# Fitting a minibinder to a LuxR-type protein from Yersiniaceae

How do you cover exposed leucines while also satisfying the charged side chains and backbone groups next to them? That is the problem at this site on an HTH LuxR-type domain-containing protein from Yersiniaceae. Burying nonpolar surface is generally favorable, but any polar group that loses its water needs a new partner.

Target sequence: MSIIYIERSPLCQLGMKALLAQDILCLSHPSIDFLQNGKTHFNLIIMNFPEKIYLFEEYILFLKHIRALNPKIKTLFFIDKISPLVLSLIARAHPDAILDKKEKTDVVFEMCLALLQQEAPVANGHTWSTKKPPMITPGEVIVLCEIARNESINSIAQRLHLHPKTIYSHLNNASKKFGICNRVELLKMIAML

Starting minibinder, 63 residues: MVSKKKVEEFKKQMKKDGEETGSDNEGHRMILELVKKKGSEEAFKELKKEYDEPMEKIKKAKQ

In silico complex, binder last:
Amino acid sequence: MSIIYIERSPLCQLGMKALLAQDILCLSHPSIDFLQNGKTHFNLIIMNFPEKIYLFEEYILFLKHIRALNPKIKTLFFIDKISPLVLSLIARAHPDAILDKKEKTDVVFEMCLALLQQEAPVANGHTWSTKKPPMITPGEVIVLCEIARNESINSIAQRLHLHPKTIYSHLNNASKKFGICNRVELLKMIAML
Amino acid sequence: MVSKKKVEEFKKQMKKDGEETGSDNEGHRMILELVKKKGSEEAFKELKKEYDEPMEKIKKAKQ
């Protein structure tokens, strides 16, 4: 029984290996190169959220690929930077569970065990809020990610062949969804500060 | 259970390492929690050994 753990922190990788005492493949970023080494049987993917929001599309593409090979695979996000934006982005990946890294290791262990046994342990809505995260549109995701890359509005508009007004409209809609009323707060949210 | 003295010594080492390297606090906390649960000196020594290797690489990379 195999677990994939996508995590940049060497200490979190060590902690998870020690906690689960199972065969865990640790990767610093999503990559399918390990399939060429003949390791094709895995039942659980555990993922941190990447350092930058614009890297998350690679995580979604990785999940699509792995789920095509194993449609029954379970997915867990084990994250340390929880915000409405992060949760809205994670929702696009349709995870089976989301856990805060601050959780006690017993809770983490029991969740992983339940997912490996293909039980439905996440029916209780195990997020940090009783509220659903805002539904974020593809246009909003693209624009927020370009802003996270330090692109100017005019540069984004030119590259996407859109009017600057359209870019501002996406930003305003996203700001409204997250209760952001000024650009400083928006930039902090995008930087996950 | 691992002795309180050994846990406190490792906790001090981890604090110093974190200040020197900027290591993430959640990995630090997870390892400490597991050290408390292992219950044998042999298991504690194994976990500490596994911690020291990646920490040495992190420190070396910051030079």
């Amino acid at each position: 029984m195999s677990i994939i753990y996508i995590e940049r922190s060497p200490l979190c990788q060590l902690g998870m290996k020690a906690l689960l005492a199972q065969d865990i493949l640790c990767l610093s970023h999503p990559s399918i190169d390990f399939l060429q080494n003949g390791k094709t049987h895995f039942n659980l993917i555990i993922m941190n959220f990447p350092e930058k929001i614009y890297l998350f599309e690679e995580y979604i593409l990785f999940l699509k690929h792995i789920r095509a090979l194993n449609p029954k695979i379970k997915t867990l996000f084990f994250i340390d930077k929880i915000s409405p934006l992060v949760l809205s982005l994670i929702a696009r990946a349709h995870p089976d569970a989301i856990l805060d890294k601050k959780e006690k290791t017993d809770v983490v262990f029991e969740m992983c065990l339940a997912l490996l046994q293909q039980e439905a342990p996440v029916a209780n809505g195990h997020t940090w809020s009783t509220k659903k995260p805002p539904m974020i549109t593809p246009g909003e995701v693209i624009v927020l990610c370009e802003i996270a890359r330090n692109e100017s509005i005019n540069s984004i508009a030119q590259r996407l062949h859109l009017h600057p007004k359209t870019i501002y409209s996406h930003l305003n809609n996203a700001s409204k969804k997250f209760g952001i009323c000024n650009r400083v707060e928006l930039l902090k949210m995008i930087a996950m500060l | 259970m691992v002795s309180k003295k050994k846990v406190e010594e490792f906790k001090k080492q981890m604090k110093k390492d974190g200040e020197e390297t900027g290591s993430d606090n959640e990995g630090h906390r997870m390892i400490l929690e597991l050290v408390k649960k292992k219950g044998s000196e042999e298991a504690f020594k194994e976990l500490k050994k596994e911690y020291d290797e990646p920490m040495e690489k992190i420190k070396k990379a910051k030079q």

Every structure and binding effect described here is predicted by computation, not measured.

Initially, binder helix 2 lies across the target helix bearing Leu11, Leu14 and Gly15 and reaches the target's Lys101 to Asp106 stretch. Binder helix 3 meets the same two leucines. Each candidate carries a binder mutation and is compared with the reference, meaning the best design so far.

## Glu33Lys

Reversing this charge on helix 2 gives a predicted loss of binding. Binder Glu33 rests against target Thr105 and hydrogen bonds to both its backbone and its side chain, whereas the lysine candidate cannot be placed reliably. Lysine's ammonium group cannot accept hydrogen bonds, which probably undoes that arrangement. The starting design remains the reference.

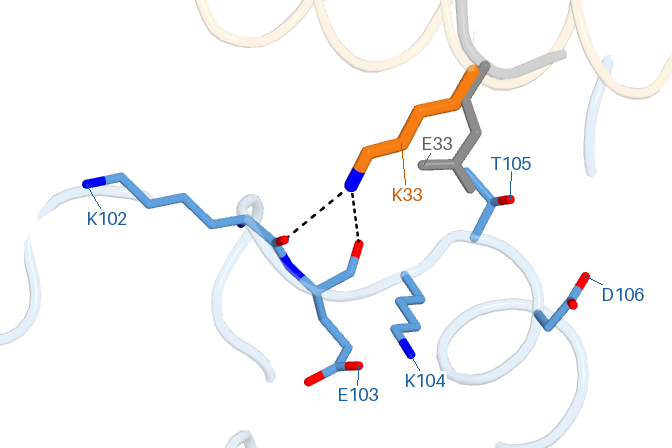
Glu33Lys with the old side chain in gray, the new one in orange, and target Lys102, Glu103, Lys104, Thr105 and Asp106 in blue. Dashes in these pictures mark polar contacts in a single prediction; only those that persist from model to model count as bonds in the text.

## Tyr51Met

With methionine at this helix 3 position, predicted binding is weaker. Binder Tyr51 lies against target Leu11, and the modelled complex becomes uncertain without it. Methionine is hydrophobic too, but its flexible chain may be a poor substitute for a broad, rigid ring. Tyrosine stays.

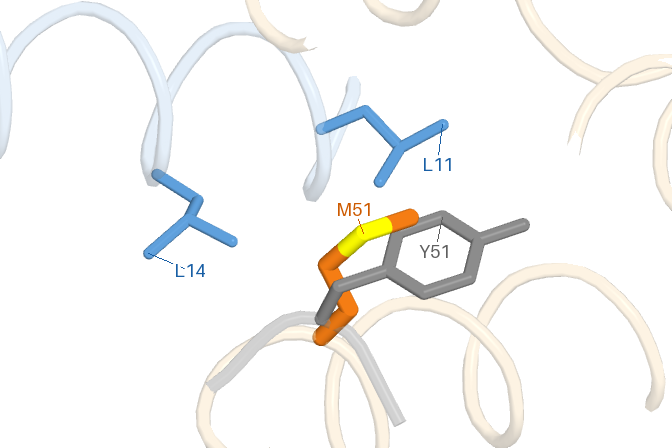
Tyr51Met beside target Leu11 and Leu14.

## Met55Lys

This candidate is far less likely to bind, by the model, and is dropped. Met55, one turn further along binder helix 3, only grazes target Leu11, yet lysine leaves no dependable binding geometry. So light a contact hardly explains the size of the loss, although bringing a charge near the leucine could carry a desolvation cost.

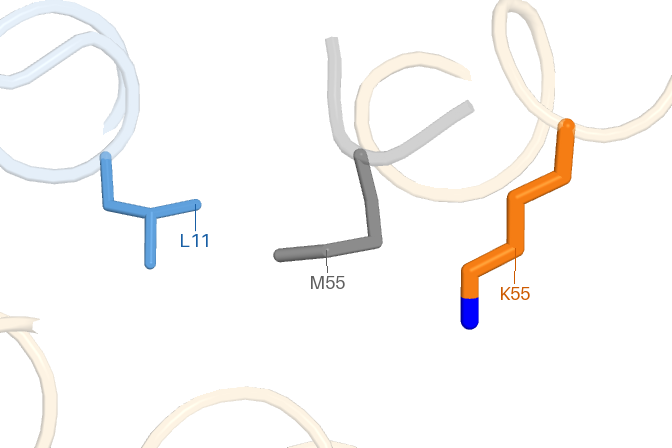
Met55Lys near target Leu11, with the candidate overlaid on the reference's pose.

## Met55Ile

Isoleucine at the same position leaves predicted binding essentially unchanged. It brushes target Leu11 just as methionine does. Set beside the lysine result, this suggests that nonpolar character matters here more than methionine's exact shape. The reference keeps Met55.

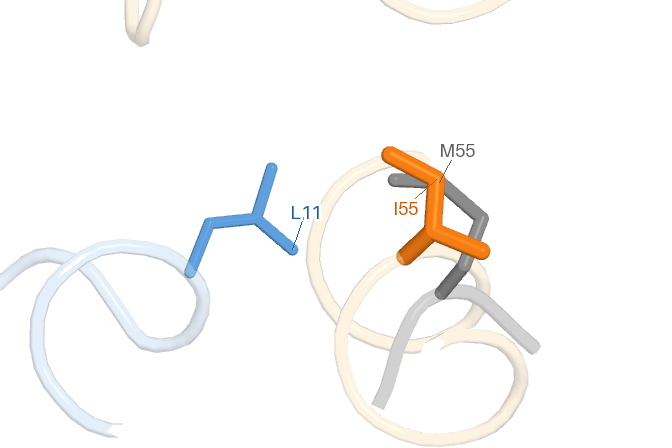
Met55Ile next to target Leu11.

## Arg29Tyr

The predicted effect of this helix 2 mutation is strongly negative. Binder Arg29 hydrogen bonds to the backbone of target Lys101 and Glu103 while leaning on Lys102; with tyrosine, the model finds no convincing fit. Arginine's reach and multiple donors suit a loop's exposed carbonyls, and a single hydroxyl on a stiff ring probably cannot replace them. Arginine is retained.

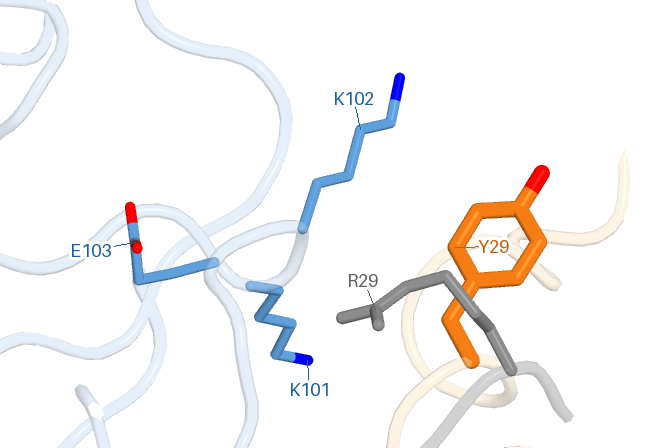
Arg29Tyr with target Lys101, Lys102 and Glu103.

## Glu50Ile

Replacing this helix 3 glutamate with isoleucine is predicted to impair binding. Binder Glu50 sits against target Leu14, so a hydrophobic replacement looks reasonable on paper, but the candidate's placement is unreliable. The contacts do not explain why. Glutamate, which stays, may offer its methylenes to the leucine while keeping its charged tip in water.

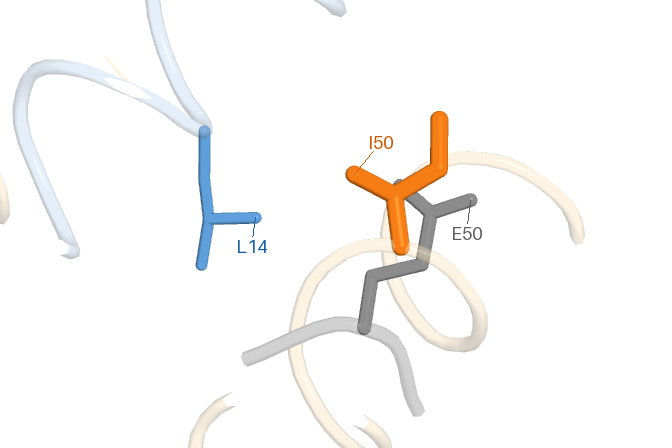
Glu50Ile alongside target Leu14.

## Asp24Leu

A large predicted loss follows this mutation in the loop before helix 2. Binder Asp24 hydrogen bonds to target Ser9, a bond that leucine's side chain cannot make, and no well-defined complex emerges for the candidate. Aspartate also often stabilizes turns and helix starts, so the binder's local shape may suffer too. The mutation is discarded.

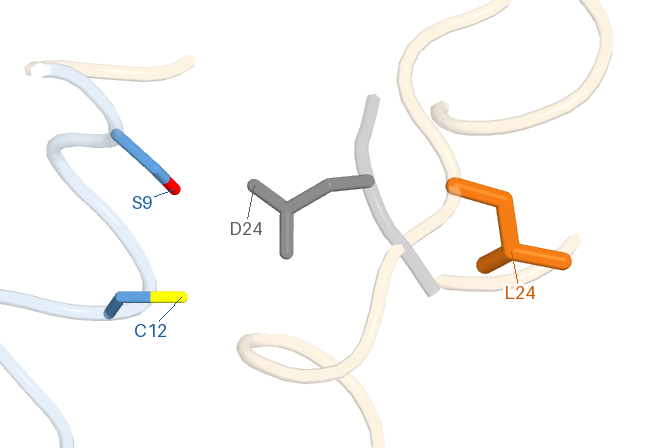
Asp24Leu near target Ser9 and Cys12.

## Ile31Ser

Predicted binding is much weaker with serine at this helix 2 position. Binder Ile31 touches both target Leu11 and Leu14, while the serine candidate has no trustworthy docked arrangement. A small polar group probably leaves the leucines poorly covered and its own hydroxyl unsatisfied. Isoleucine remains.

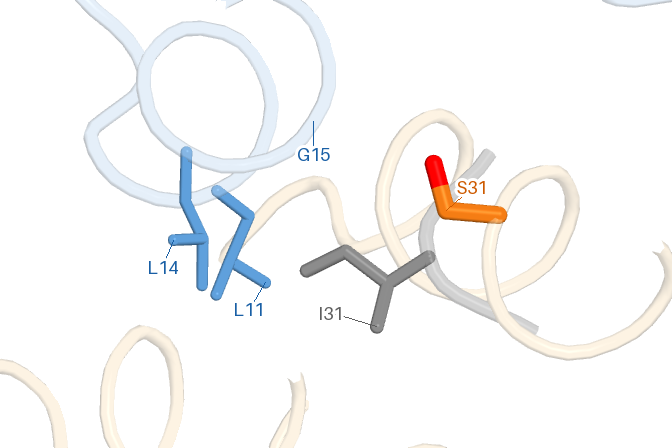
Ile31Ser superimposed on the reference's pose, with target Leu11, Leu14 and Gly15.

## Met30His

Histidine here is predicted to impair binding severely. From helix 2, binder Met30 lies over target Gly15 and reaches Met16 and Phe78; the model cannot settle the histidine version on the target. Glycine leaves room on a helix surface, and a flexible nonpolar chain plausibly fills it better than a rigid polar ring. The reference is unchanged.

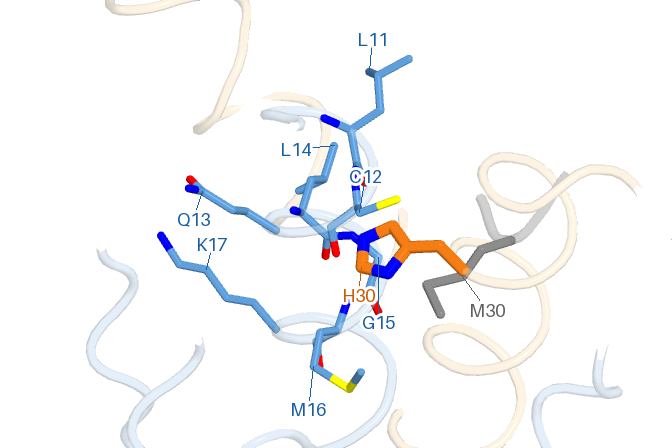
Met30His laid onto the reference's pose, with target residues Leu11 through Lys17.

## Glu26Trp

This helix 2 mutation has a negative predicted effect and is not kept. Binder Glu26 nestles against target Lys101, and the tryptophan candidate's contacts are uncertain. Although no salt bridge is modelled, glutamate may benefit from the nearby positive charge, or the indole may simply be too bulky.

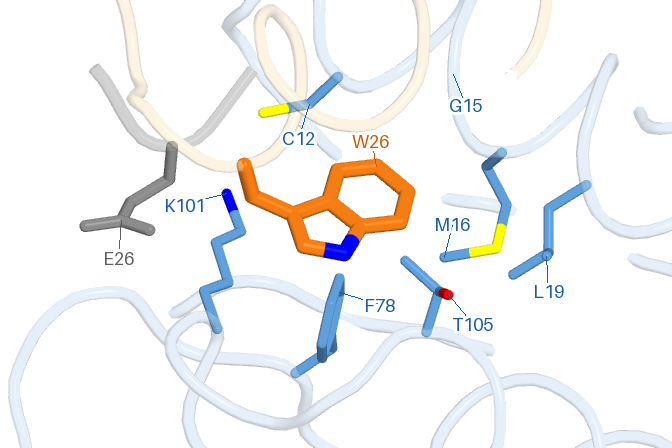
Glu26Trp among target residues including Met16, Phe78, Lys101 and Thr105.

## Met55Tyr

By the model, tyrosine at binder position 55 makes binding less likely. Methionine's glancing contact with target Leu11 gives way to a poorly defined complex. With isoleucine tolerated and lysine strongly disfavored, the position appears to prefer a medium-sized nonpolar side chain to a larger ring or a charge. Methionine stays again.

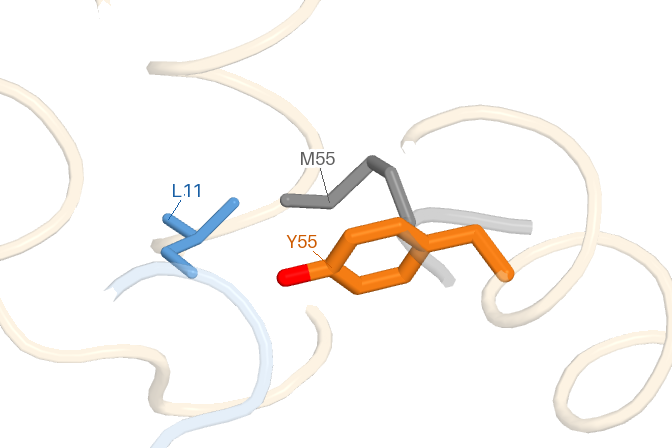
Met55Tyr beside target Leu11.

## Lys36Ile

Isoleucine at this helix 2 position brings a predicted gain. Neither the old nor the new side chain makes lasting contact with the target, though elsewhere binder Asp24 now meets target Leu11. The benefit is presumably indirect, perhaps through the binder's own packing, but the contacts do not establish a cause. This candidate becomes the reference.

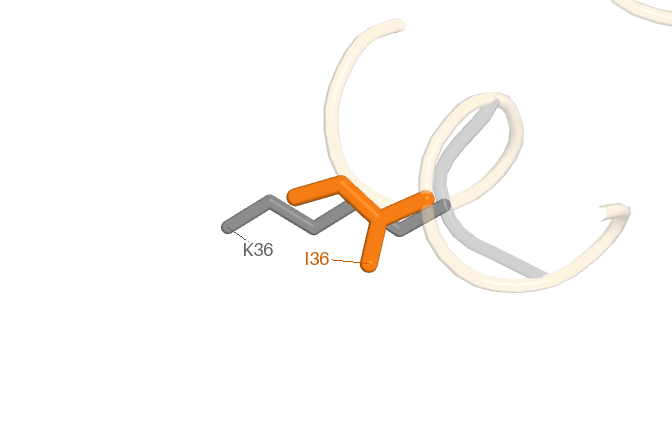
Lys36Ile on the binder, with no target residue close enough to be drawn.

## His28Gln

Added to Lys36Ile, this helix 2 mutation is predicted to improve binding. Binder His28 presses against target Leu11, whereas glutamine only skims it. Binder Met30, Leu34 and Leu47 also lose their respective contacts with target Leu19, Thr105 and Leu14.

Lost contacts do not explain a gain, though removing a polar ring beside the leucine might let the binder seat more comfortably. The reference now carries Lys36Ile + His28Gln.

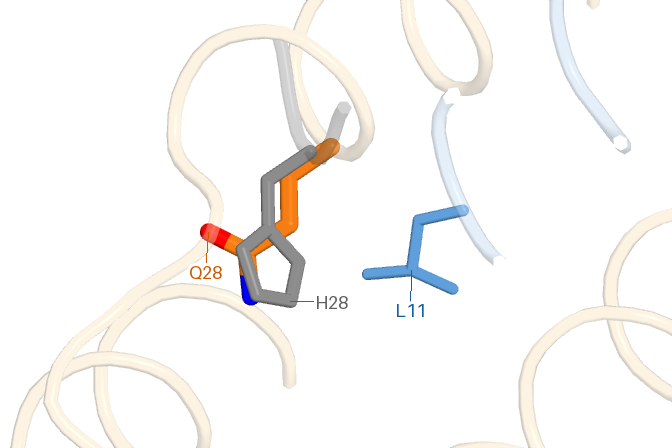
His28Gln next to target Leu11.

## Tyr51Val

Valine at binder position 51 causes a large predicted loss against the updated reference. Tyrosine's ring covers part of target Leu11, and the valine candidate has no reliable orientation. Valine is short and also a weak helix former. Since methionine loses as well, hydrophobicity alone seems insufficient here, and the ring's reach and area probably matter. Tyr51 is kept.

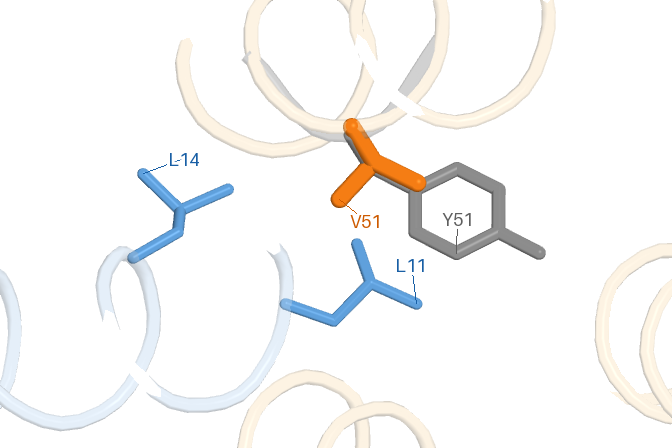
Tyr51Val with target Leu11 and Leu14.

## Pro54Thr

Predicted binding is much stronger with threonine at this helix 3 position. Binder Pro54 scarcely reaches target Pro10 and Leu11, while Thr54 sits against both. Binder Ile58 gains contact with target Leu11, and binder Ile31 gives it up.

Proline lacks a backbone amide hydrogen and tends to bend helices, so removing it may let helix 3 lie better along the target. This candidate cannot separate that effect from threonine's own packing. The mutation is carried forward.

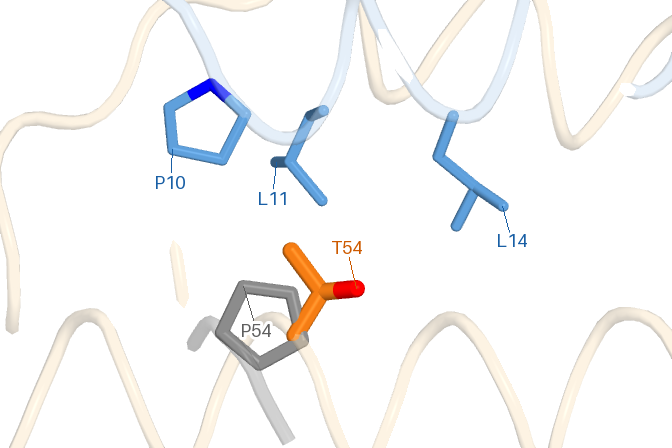
Pro54Thr near target Pro10, Leu11 and Leu14.

## What the predictions favor at this site

The best design overall is His28Gln + Lys36Ile + Pro54Thr, with a large predicted gain over the start and a confidently modelled interface.

Final sequence: MVSKKKVEEFKKQMKKDGEETGSDNEGQRMILELVIKKGSEEAFKELKKEYDETMEKIKKAKQ

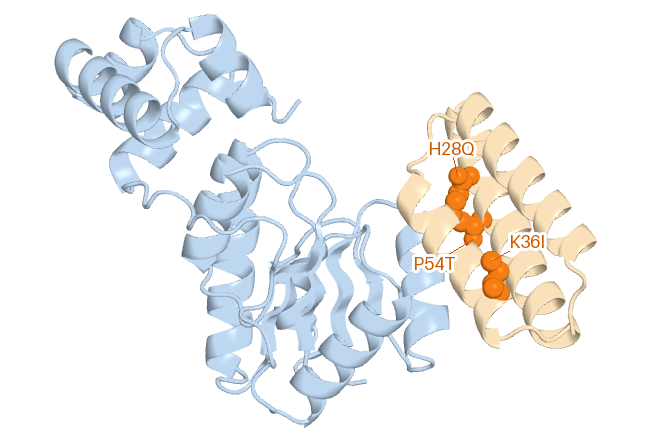
The whole final complex, with the target pale blue, the binder pale orange, and the side chains from His28Gln + Lys36Ile + Pro54Thr as orange spheres.

The predictions favor a nonpolar center. On binder helix 2, flexible Met30 covers target Gly15, Met16, Phe78 and Thr105, Ile31 meets target Leu14, and Leu34 meets target Ala18 and Leu19. On helix 3, binder Tyr51, Thr54, Met55 and Ile58 gather around target Leu11, with Thr54 and Ile58 also reaching target Pro10. The apparent preferences there are an aromatic ring at 51, threonine over proline at 54, and a medium-sized nonpolar chain at 55.

Around that center, they favor matched polar groups. Binder Arg29 donates a hydrogen bond to the backbone of target Lys101, and binder Glu33 hydrogen bonds with target Thr105. Binder Lys37 forms a salt bridge with target Asp106, though no candidate tests it. Acidic side chains fare better than the hydrophobic ones tried at binder positions 24, 26 and 50, even though Asp24 is not among the final contacts. Gln28 and Ile36 are favored despite having little or no contact with the target.

The predictions argue against putting polar or charged groups at binder positions 30, 31 and 55, shrinking the side chain at 51, or trading away the hydrogen bonding groups at the edge of the site.